A phenylalanine sits in a loop of the target, an N-acetyltransferase from Pantoea, right beside a tryptophan on the adjoining strand. Together they offer an aromatic patch to the binder, a nanobody. Every structure and outcome here is computed, so treat each as a plausible guess and not a measurement.

Target sequence: MEIKIGHIEDRQTEEYIIQQLWQHNSRFADVNMKPLNVILYDDEQHIQGGLLAHTWFGTLDIHYLWIDEAHRKHGTGRELMQKAEEEARRRGCHMAVVDTLSFQARGFYEKLGYRVYGEQDGYAQRFARYYLAKRL

Starting nanobody: EVQLVESGGRLVRTGGSLRLSCAASGSIPGILAMGWFRQAPGKEREVVALIMVPFGIPWHADFVKGRFTISRDNAKNTVYLQMNSLKPEDTAVYYCAAYSSPTGSLYWGQGTQVTVSS

In silico complex, binder last:
């Protein structure tokens, strides 16, 4: 058995590992792990923002939230989050989770009813990672 | 690094009770779920019970509902499985597990043997 350290993206290896995790998680509790994506389009069908997530174990697990700069500070992030939470509730989810390295993003989630349940200090000696959760 | 140490597995008679403990040590930020799996000889490992860490929400597999109860002591980072009305079919190695949502990583303990005699 050999351990190797990689410093270059290896998409084939990454996809294999992700696939093994997905198969494992699908057997974990007989719960379907399902993608949940909320995409904002303008009138010309150009993507202006998005939220990428999955649902599993009754949980909305949010991985990414991006909003084009032109739409920031107009409640767009709140709208994407609310749509994701609504769909997660329809699927039977009872909580949502997200993590961030950003102090500013922490405040955004807290205003939406998320609370910090975990924090890891020491990222680049200056940042903390915040893990937040909300009952749905 | 998360380390999980199980204890409490032993031989008990049918109808008996047993309490398993799992102590978690090391850094566990971002752990979304902790719980118990079991593996009988020649069978696949199966989930028994989970507790979702943020709000302590328990989940139990149908084959143990009413008999097993999972709980967590947040102050001690310890997860318990209270096992009542044990049956020979419950004989297995019981593994503590922890799941990290950001990475999709699953951490395992070494296992503790539970044997239920007729």
């Amino acid at each position: 058995m050999e351990i190797k350290i990689g410093h270059i993206e290896d998409r084939q290896t990454e996809e294999y590992i992700i696939q093994q995790l997905w198969q494992h998680n699908s057997r974990f509790a007989d719960v379907n792990m399902k993608p949940l994506n909320v995409i904002l389009y303008d009138d010309e069908q150009h993507i202006q923002g998005g939220l990428l997530a999955h649902t599993w174990f009754g949980t909305l697990d949010i991985h990414y939230l991006w909003i084009d700069e032109a739409h920031r500070k107009h409640g767009t992030g709140r709208e994407l989050m609310q749509k994701a939470e609504e769909e997660a509730r329809r699927r039977g989810c009872h909580m949502a989770v997200v993590d961030t390295l950003s102090f500013q993003a922490r405040g955004f989630y807290e205003k939406l009813g998320y609370r910090v349940y975990g924090e890891q200090d020491g990222y680049a000696q200056r940042f903390a990672r915040y893990y937040l959760a909300k009952r749905l | 690094e998360v380390q999980l140490v199980e204890s409490g597995g032993r031989l008990v008679r049918t109808g008996g009770s047993l309490r398993l403990s799992c102590a978690a040590s090391g850094s566990i930020p971002g752990i979304l779920a902790m719980g118990w799996f079991r593996q009988a000889p020649g069978k696949e490992r199966e989930v028994v019970a989970l507790i979702m860490v943020p709000f302590g929400i328990p989940w139990h597999a149908d084959f143990v509902k009413g008999r097993f109860t999972i709980s967590r002591d947040n102050a001690k980072n310890t997860v318990y499985l209270q096992m009542n009305s044990l049956k020979p079919e419950d004989t297995a190695v019981y593994y503590c597990a922890a799941y990290s949502s950001p990475t999709g990583s699953l951490y395992w303990g070494q296992g503790t043997q539970v044997t239920v005699s007729s």

Numbering runs sequentially along each chain, with no antibody scheme. Each round edits the incumbent, the best binder so far.

## Round 1: Pro29 to Asn

So here's the deal with Pro29 to Asn in CDR1: predicted binding is about the same. Proline rests against target Glu119, Gln120 and Tyr131. Asparagine gives up Gln120 but hydrogen-bonds to the Glu119 backbone, while CDR2 loses its hold on target Arg115. Gains and losses may cancel, and the incumbent stays.

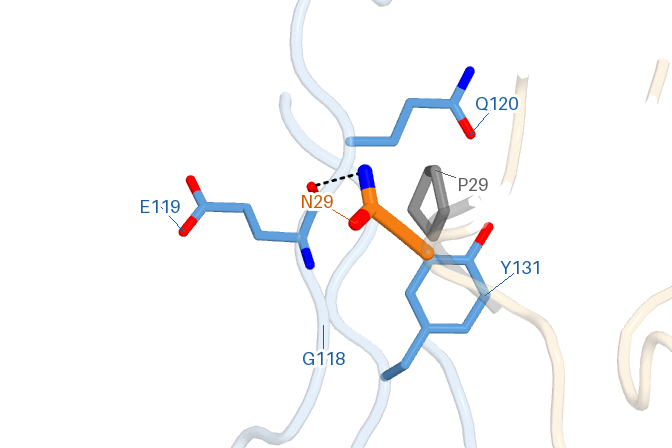
Pro29 to Asn near target Glu119, Gln120 and Tyr131, with the old side chain gray, the new one orange and target residues blue. In every panel, a dashed line is a polar contact in that particular model; the discussion ignores those that don't recur across predictions.

## Round 2: Gly30 to Leu, Phe55 to Asp

With Gly30 to Leu in CDR1 and Phe55 to Asp in CDR2, predicted binding suffers. Gly30 only grazes the target, whereas Phe55 lies against target Met95, Arg115, Ala133, Lys134 and Arg135. The variant cannot be placed reliably and is dropped. Aspartate may be a poor substitute for a broad ring even among basic neighbors, but either edit could be responsible.

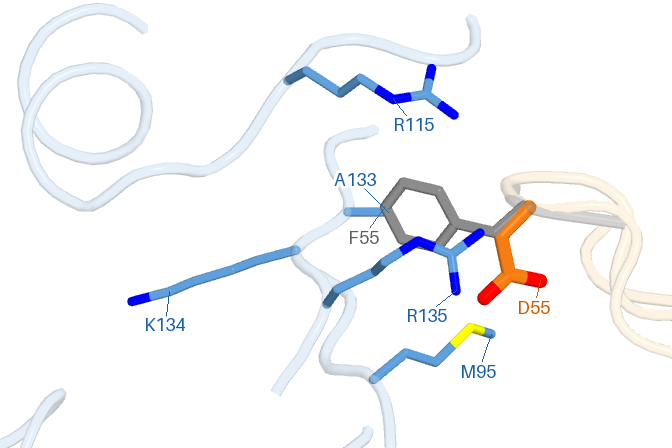
Phe55 to Asp, laid onto the earlier pose, with target Met95, Arg115, Ala133, Lys134 and Arg135.

## Round 3: Met52 to Leu

For binding to the target, Met52 to Leu in CDR2 is predicted to be detrimental. Methionine touches target Phe57 and Met95, while leucine yields no trustworthy arrangement. Both are hydrophobic, so methionine's reach and flexibility probably matter. Met52 stays.

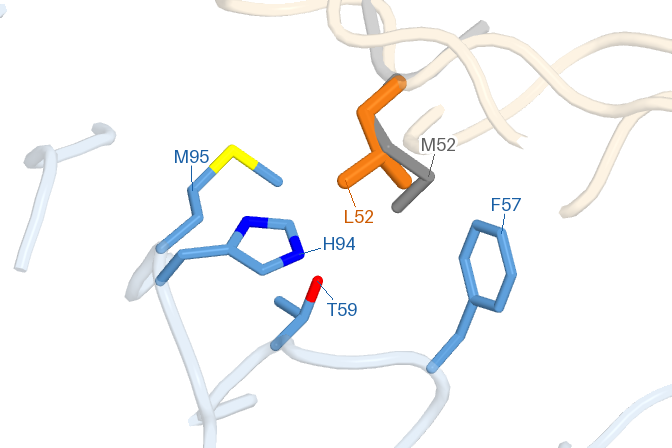
Met52 to Leu among target Phe57, Thr59, His94 and Met95.

## Round 4: Gly30 to Ile, Leu50 to Trp

Carrying Gly30 to Ile and, in CDR2, Leu50 to Trp, the binder roughly matches the incumbent in modelled binding. Isoleucine settles against target Tyr117, Gly118 and Tyr131, and tryptophan reaches target Trp56 as well as Phe57. However, binder Pro29 and Met52 each give up former partners, perhaps offsetting the added surface. The pair is not kept.

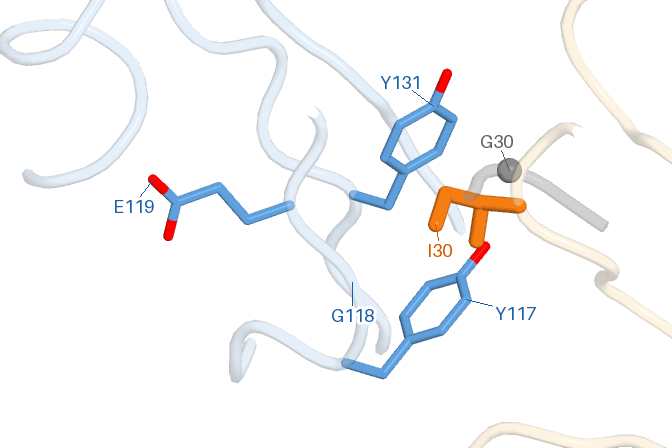
Gly30 to Ile beside target Tyr117, Gly118, Glu119 and Tyr131.

## Round 5: Gly104 to Met

Under Gly104 to Met in CDR3, the interface is expected to become stronger. Glycine has no lasting contact, but methionine reaches target Trp22 and His63, and its backbone hydrogen-bonds to target Asn25. Filling this space apparently outweighs contacts lost at binder Pro29 and Pro54. The variant becomes the incumbent.

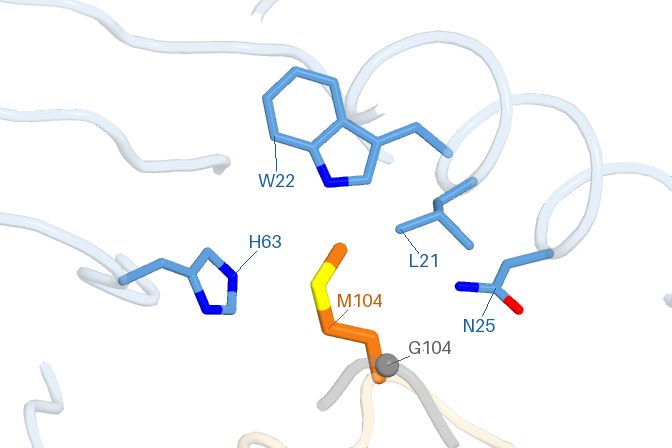
Gly104 to Met with target Leu21, Trp22, Asn25 and His63.

## Round 6: Pro102 to Ala

The Pro102 to Ala variant, edited in CDR3, is predicted to bind worse. Either residue touches target Tyr131, but binder Ser101 loses its hydrogen bond to target Asp61, and binder Ala33 and Tyr99 part from target Trp56 and Met33, respectively. Proline's rigid ring may support this particular loop arrangement, and it stays.

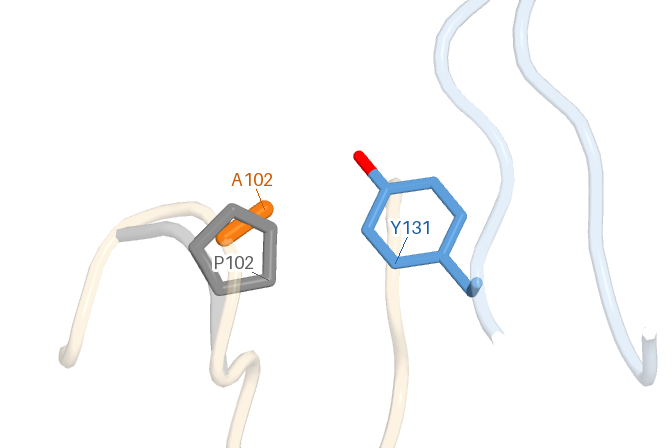
Pro102 to Ala next to target Tyr131.

## Round 7: Gly30 to Ile, Met104 to Arg

On the matter of Gly30 to Ile with Met104 to Arg, predicted binding improves greatly. Where glycine only brushes target Tyr131, isoleucine lies against that ring and the target strand from Tyr117 to Gln120. Arginine exchanges methionine's contacts for salt bridges with target Asp61 and Asp99, and binder Ser101 moves its hydrogen bond from Asp61 to Tyr117. Both packing and charge pairing plausibly help, and both edits enter the incumbent.

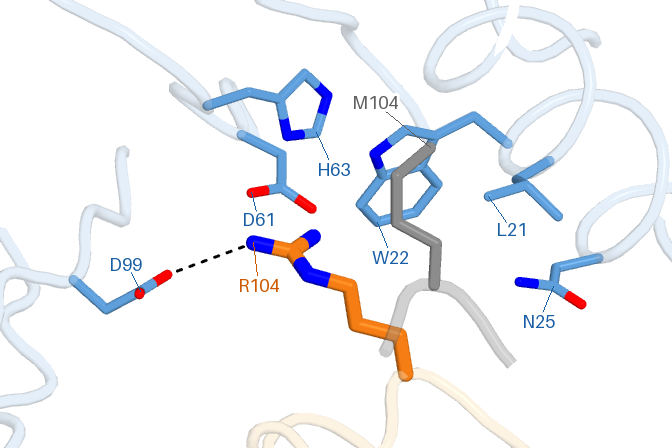
Met104 to Arg with target Trp22, Asn25, Asp61, His63 and Asp99.

## Round 8: Leu106 to Val

For predicted binding, Leu106 to Val in CDR3 is about neutral. Both side chains meet Phe28 on a target helix, suggesting that a smaller one suffices here. The incumbent keeps leucine.

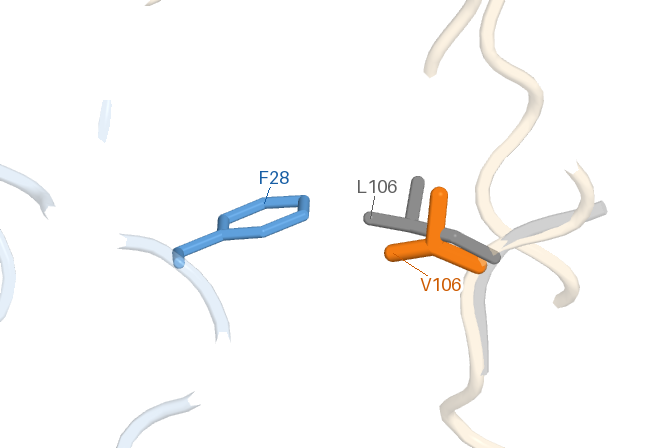
Leu106 to Val beside target Phe28.

## Round 9: Pro102 to Ala

Carrying Pro102 to Ala, the present binder is essentially unchanged in computed binding. Proline's contacts with target Gln120 and Tyr131 fade to a light touch, but nothing else is lost. Unlike in round 6, the loop may now be anchored well enough to need less stiffening, so an edit's effect can depend on its background. Pro102 stays.

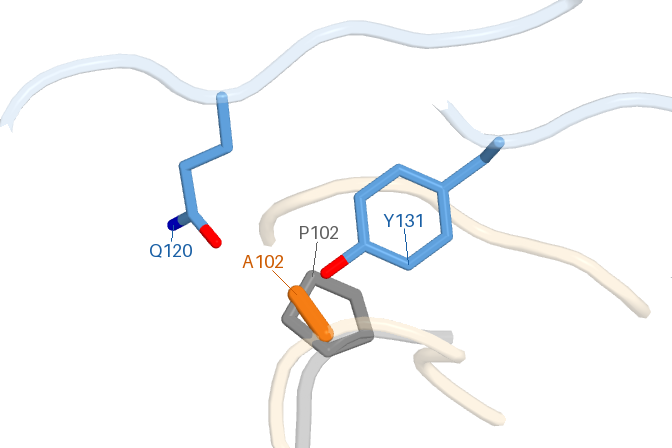
Pro102 to Ala near target Gln120 and Tyr131.

## Round 10: Ile31 to Val, Leu50 to Lys

Under Ile31 to Val in CDR1 and Leu50 to Lys, the modelled interface becomes weaker. Valine loses a faint contact with target Tyr117. Lysine still lies against target Phe57 and adds a hydrogen bond to its backbone. Partly burying a charge may cost more than that bond returns, though the edits are not separated. Neither is kept.

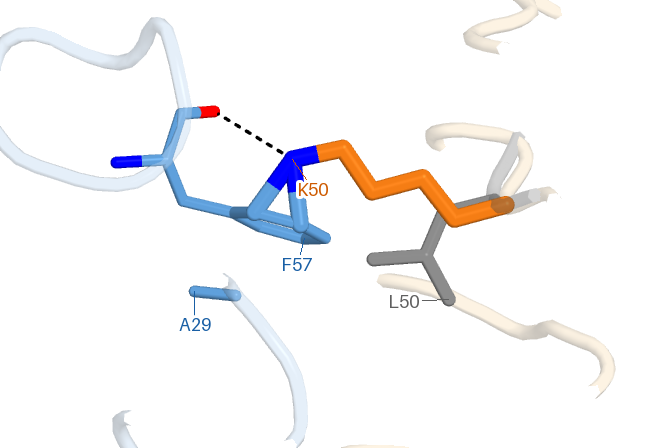
Leu50 to Lys with target Ala29 and Phe57.

## Round 11: Arg104 to Ser

Here's the deal with Arg104 to Ser: it is predicted to bind far worse. The salt bridges to target Asp61 and Asp99 vanish, and the short, neutral serine finds no stable partner. This single edit shows that arginine matters in its own right in this incumbent, which keeps it.

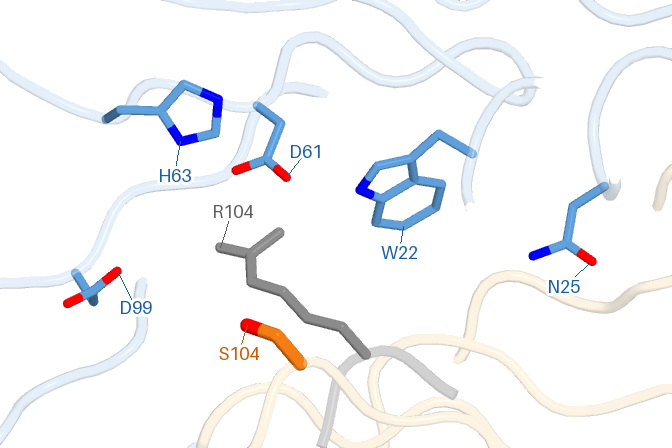
Arg104 to Ser with target Asp61, His63 and Asp99.

## Round 12: Trp59 to Gln, Tyr99 to Asn

With Trp59 to Gln in CDR2 and Tyr99 to Asn in CDR3, predicted binding suffers badly. Glutamine still touches target Phe57, but asparagine leaves target Trp56 for Phe28. The binder shifts, and its Ser101 loses the hydrogen bond to target Tyr117. One or both rings probably help seat it on the aromatic patch, and both stay.

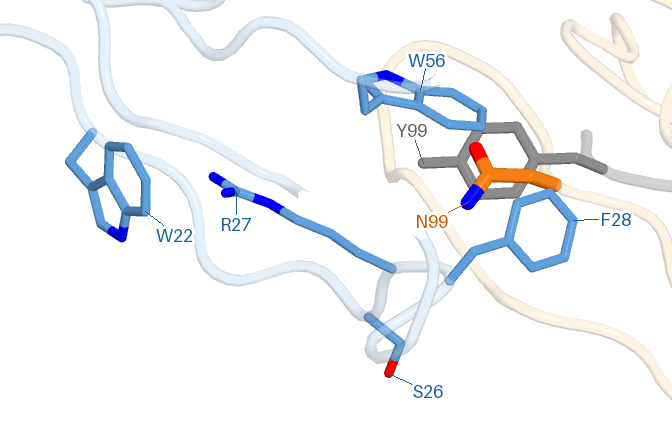
Tyr99 to Asn with target Trp22, Phe28 and Trp56.

## Round 13: Leu32 to Val

For binding to the target, Leu32 to Val in CDR1 is computed to be highly detrimental. Valine still meets target Val97, yet binder Ile30, Ser101 and Pro102 lose their links to target Glu119, Tyr117 and Gln120, respectively. Leucine's extra length may position both CDR1 and CDR3. The edit is discarded.

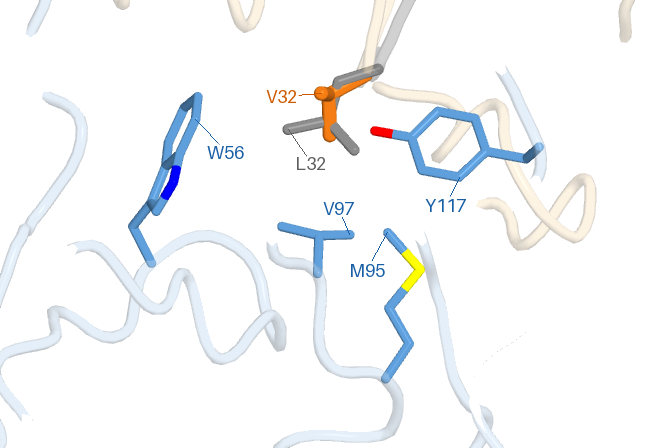
Leu32 to Val among target Trp56, Met95, Val97 and Tyr117.

## Round 14: Ala33 to Phe

Carrying Ala33 to Phe in CDR1, the binder improves on the incumbent in predicted binding. Alanine makes no consistent contact at this stage, whereas phenylalanine reaches target Trp56 and Phe57. Binder Met52 also moves from target Thr59 to Phe57. A ring filling unused space beside two others is the likely benefit, and Phe33 is carried forward.

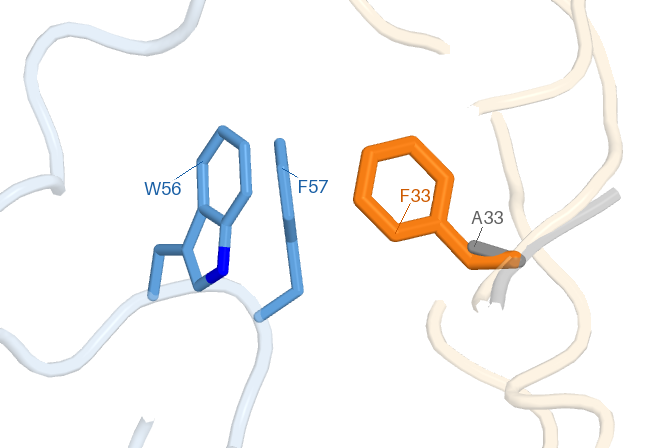
Ala33 to Phe beside target Trp56 and Phe57.

## Round 15: Leu32 to Thr

Under Leu32 to Thr, the interface is expected to become much weaker. Threonine trades the contact with target Val97 for a hydrogen bond to target Tyr117, and binder Trp59 leaves target Phe57. Like valine, threonine is short and branches next to the backbone, which suggests that shape matters here beyond polarity. Leu32 stays.

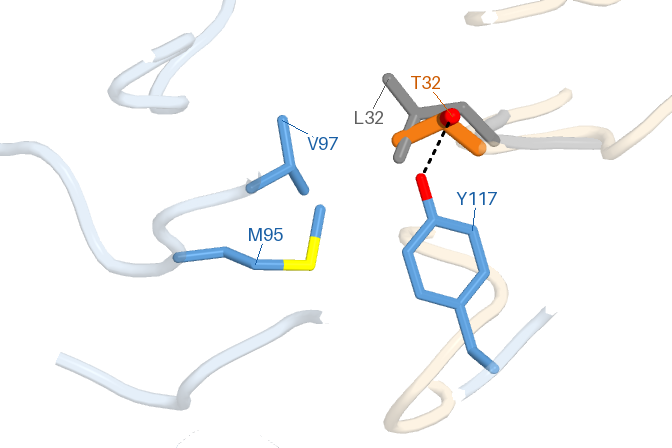
Leu32 to Thr with target Met95, Val97 and Tyr117.

## Round 16: Tyr99 to Ile, Arg104 to Glu

The variant with Tyr99 to Ile and Arg104 to Glu is predicted to bind worse. Isoleucine preserves the contact with target Trp56. In this incumbent, Arg104 only skims target His63 and Asp99, without its earlier salt bridges. Glutamate hydrogen-bonds to target His54 and touches Trp56, but brings its negative charge close to target Asp61. Repulsion is a plausible cause, as is losing the tyrosine ring. Neither edit is kept.

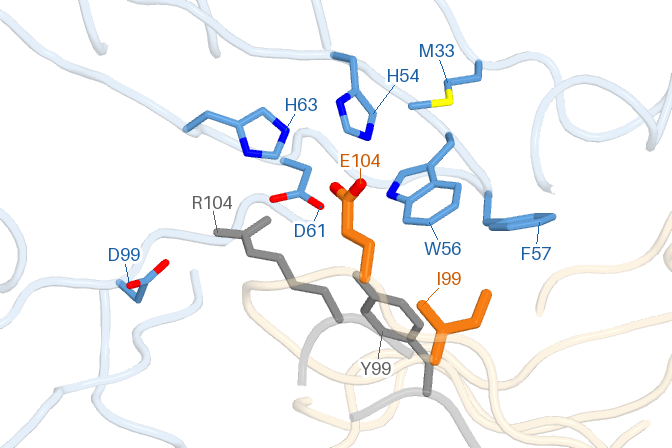
Arg104 to Glu and Tyr99 to Ile with target His54, Trp56, Asp61, His63 and Asp99.

## Round 17: Leu106 to Thr

On the matter of Leu106 to Thr, predicted binding is largely unaffected. Leucine now hardly reaches target Phe28, while threonine rests against it, and contacts elsewhere are both gained and lost. Together with the valine result, this suggests a tolerant position. The incumbent stands.

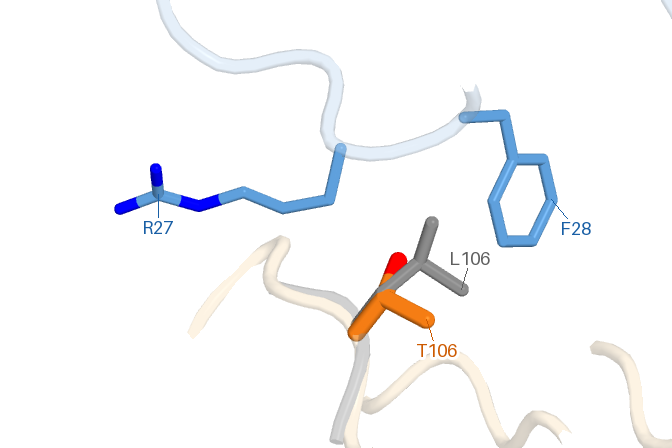
Leu106 to Thr near target Arg27 and Phe28.

## Round 18: Ile30 to Leu, Leu32 to Gln

For modelled binding, Ile30 to Leu with Leu32 to Gln is detrimental. Leu30 keeps target Gly118 and Tyr131 but loses Tyr117, Glu119 and Gln120. Gln32 still meets target Val97, bringing a polar amide to a nonpolar partner. Either change could explain the loss, and both are dropped.

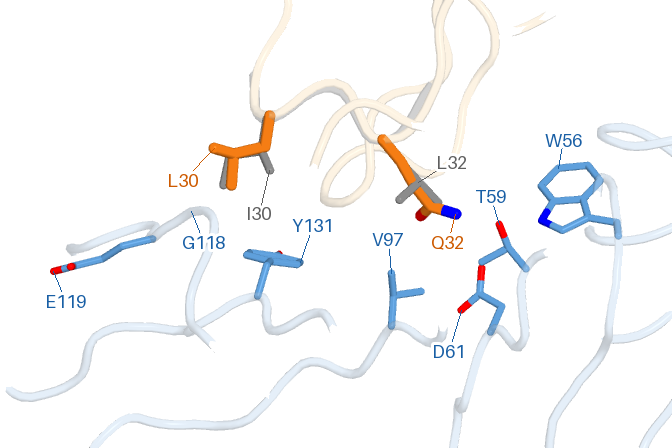
Ile30 to Leu and Leu32 to Gln with target Val97, Gly118, Glu119 and Tyr131.

## What the target wants

The best design carries Gly30 to Ile, Ala33 to Phe and Gly104 to Arg, the last by way of methionine. It is predicted to bind far better than the start, with a confidently modelled interface.

Final nanobody: EVQLVESGGRLVRTGGSLRLSCAASGSIPIILFMGWFRQAPGKEREVVALIMVPFGIPWHADFVKGRFTISRDNAKNTVYLQMNSLKPEDTAVYYCAAYSSPTRSLYWGQGTQVTVSS

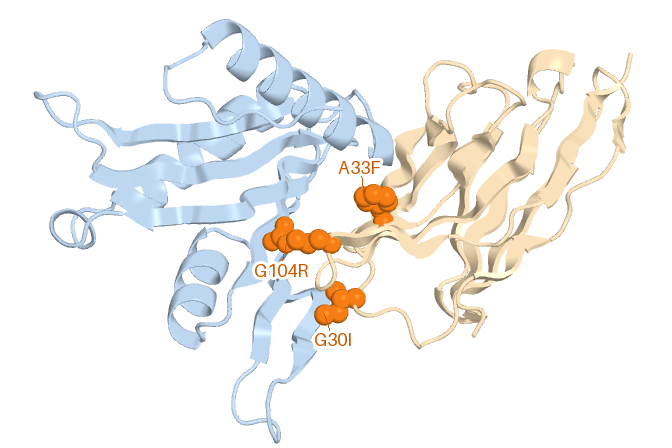
The final complex, with the target pale blue, the binder pale orange and side chains that differ from the start as orange spheres.

The predictions favor a largely hydrophobic binding face. Around target Trp56 and Phe57, they favor an aromatic ring at binder position 33 and a flexible methionine at 52. Against target Val97, they strongly prefer binder Leu32 to shorter, branched residues. Evidence from paired edits, which is less certain, supports binder Ile30 along the target strand, Phe55 against target Met95 and its neighbors, and Leu50, Trp59 and Tyr99 around the aromatic patch.

At binder position 104, the predictions favor a long, positive side chain near target Asp61 and Asp99, although arginine's salt bridges do not persist in the final model. Binder position 106 accepts smaller residues, and the need for Pro102 depends on context. The predictions argue against a small or acidic residue at 104, and against giving up well-fitted nonpolar side chains for the sake of a new hydrogen bond.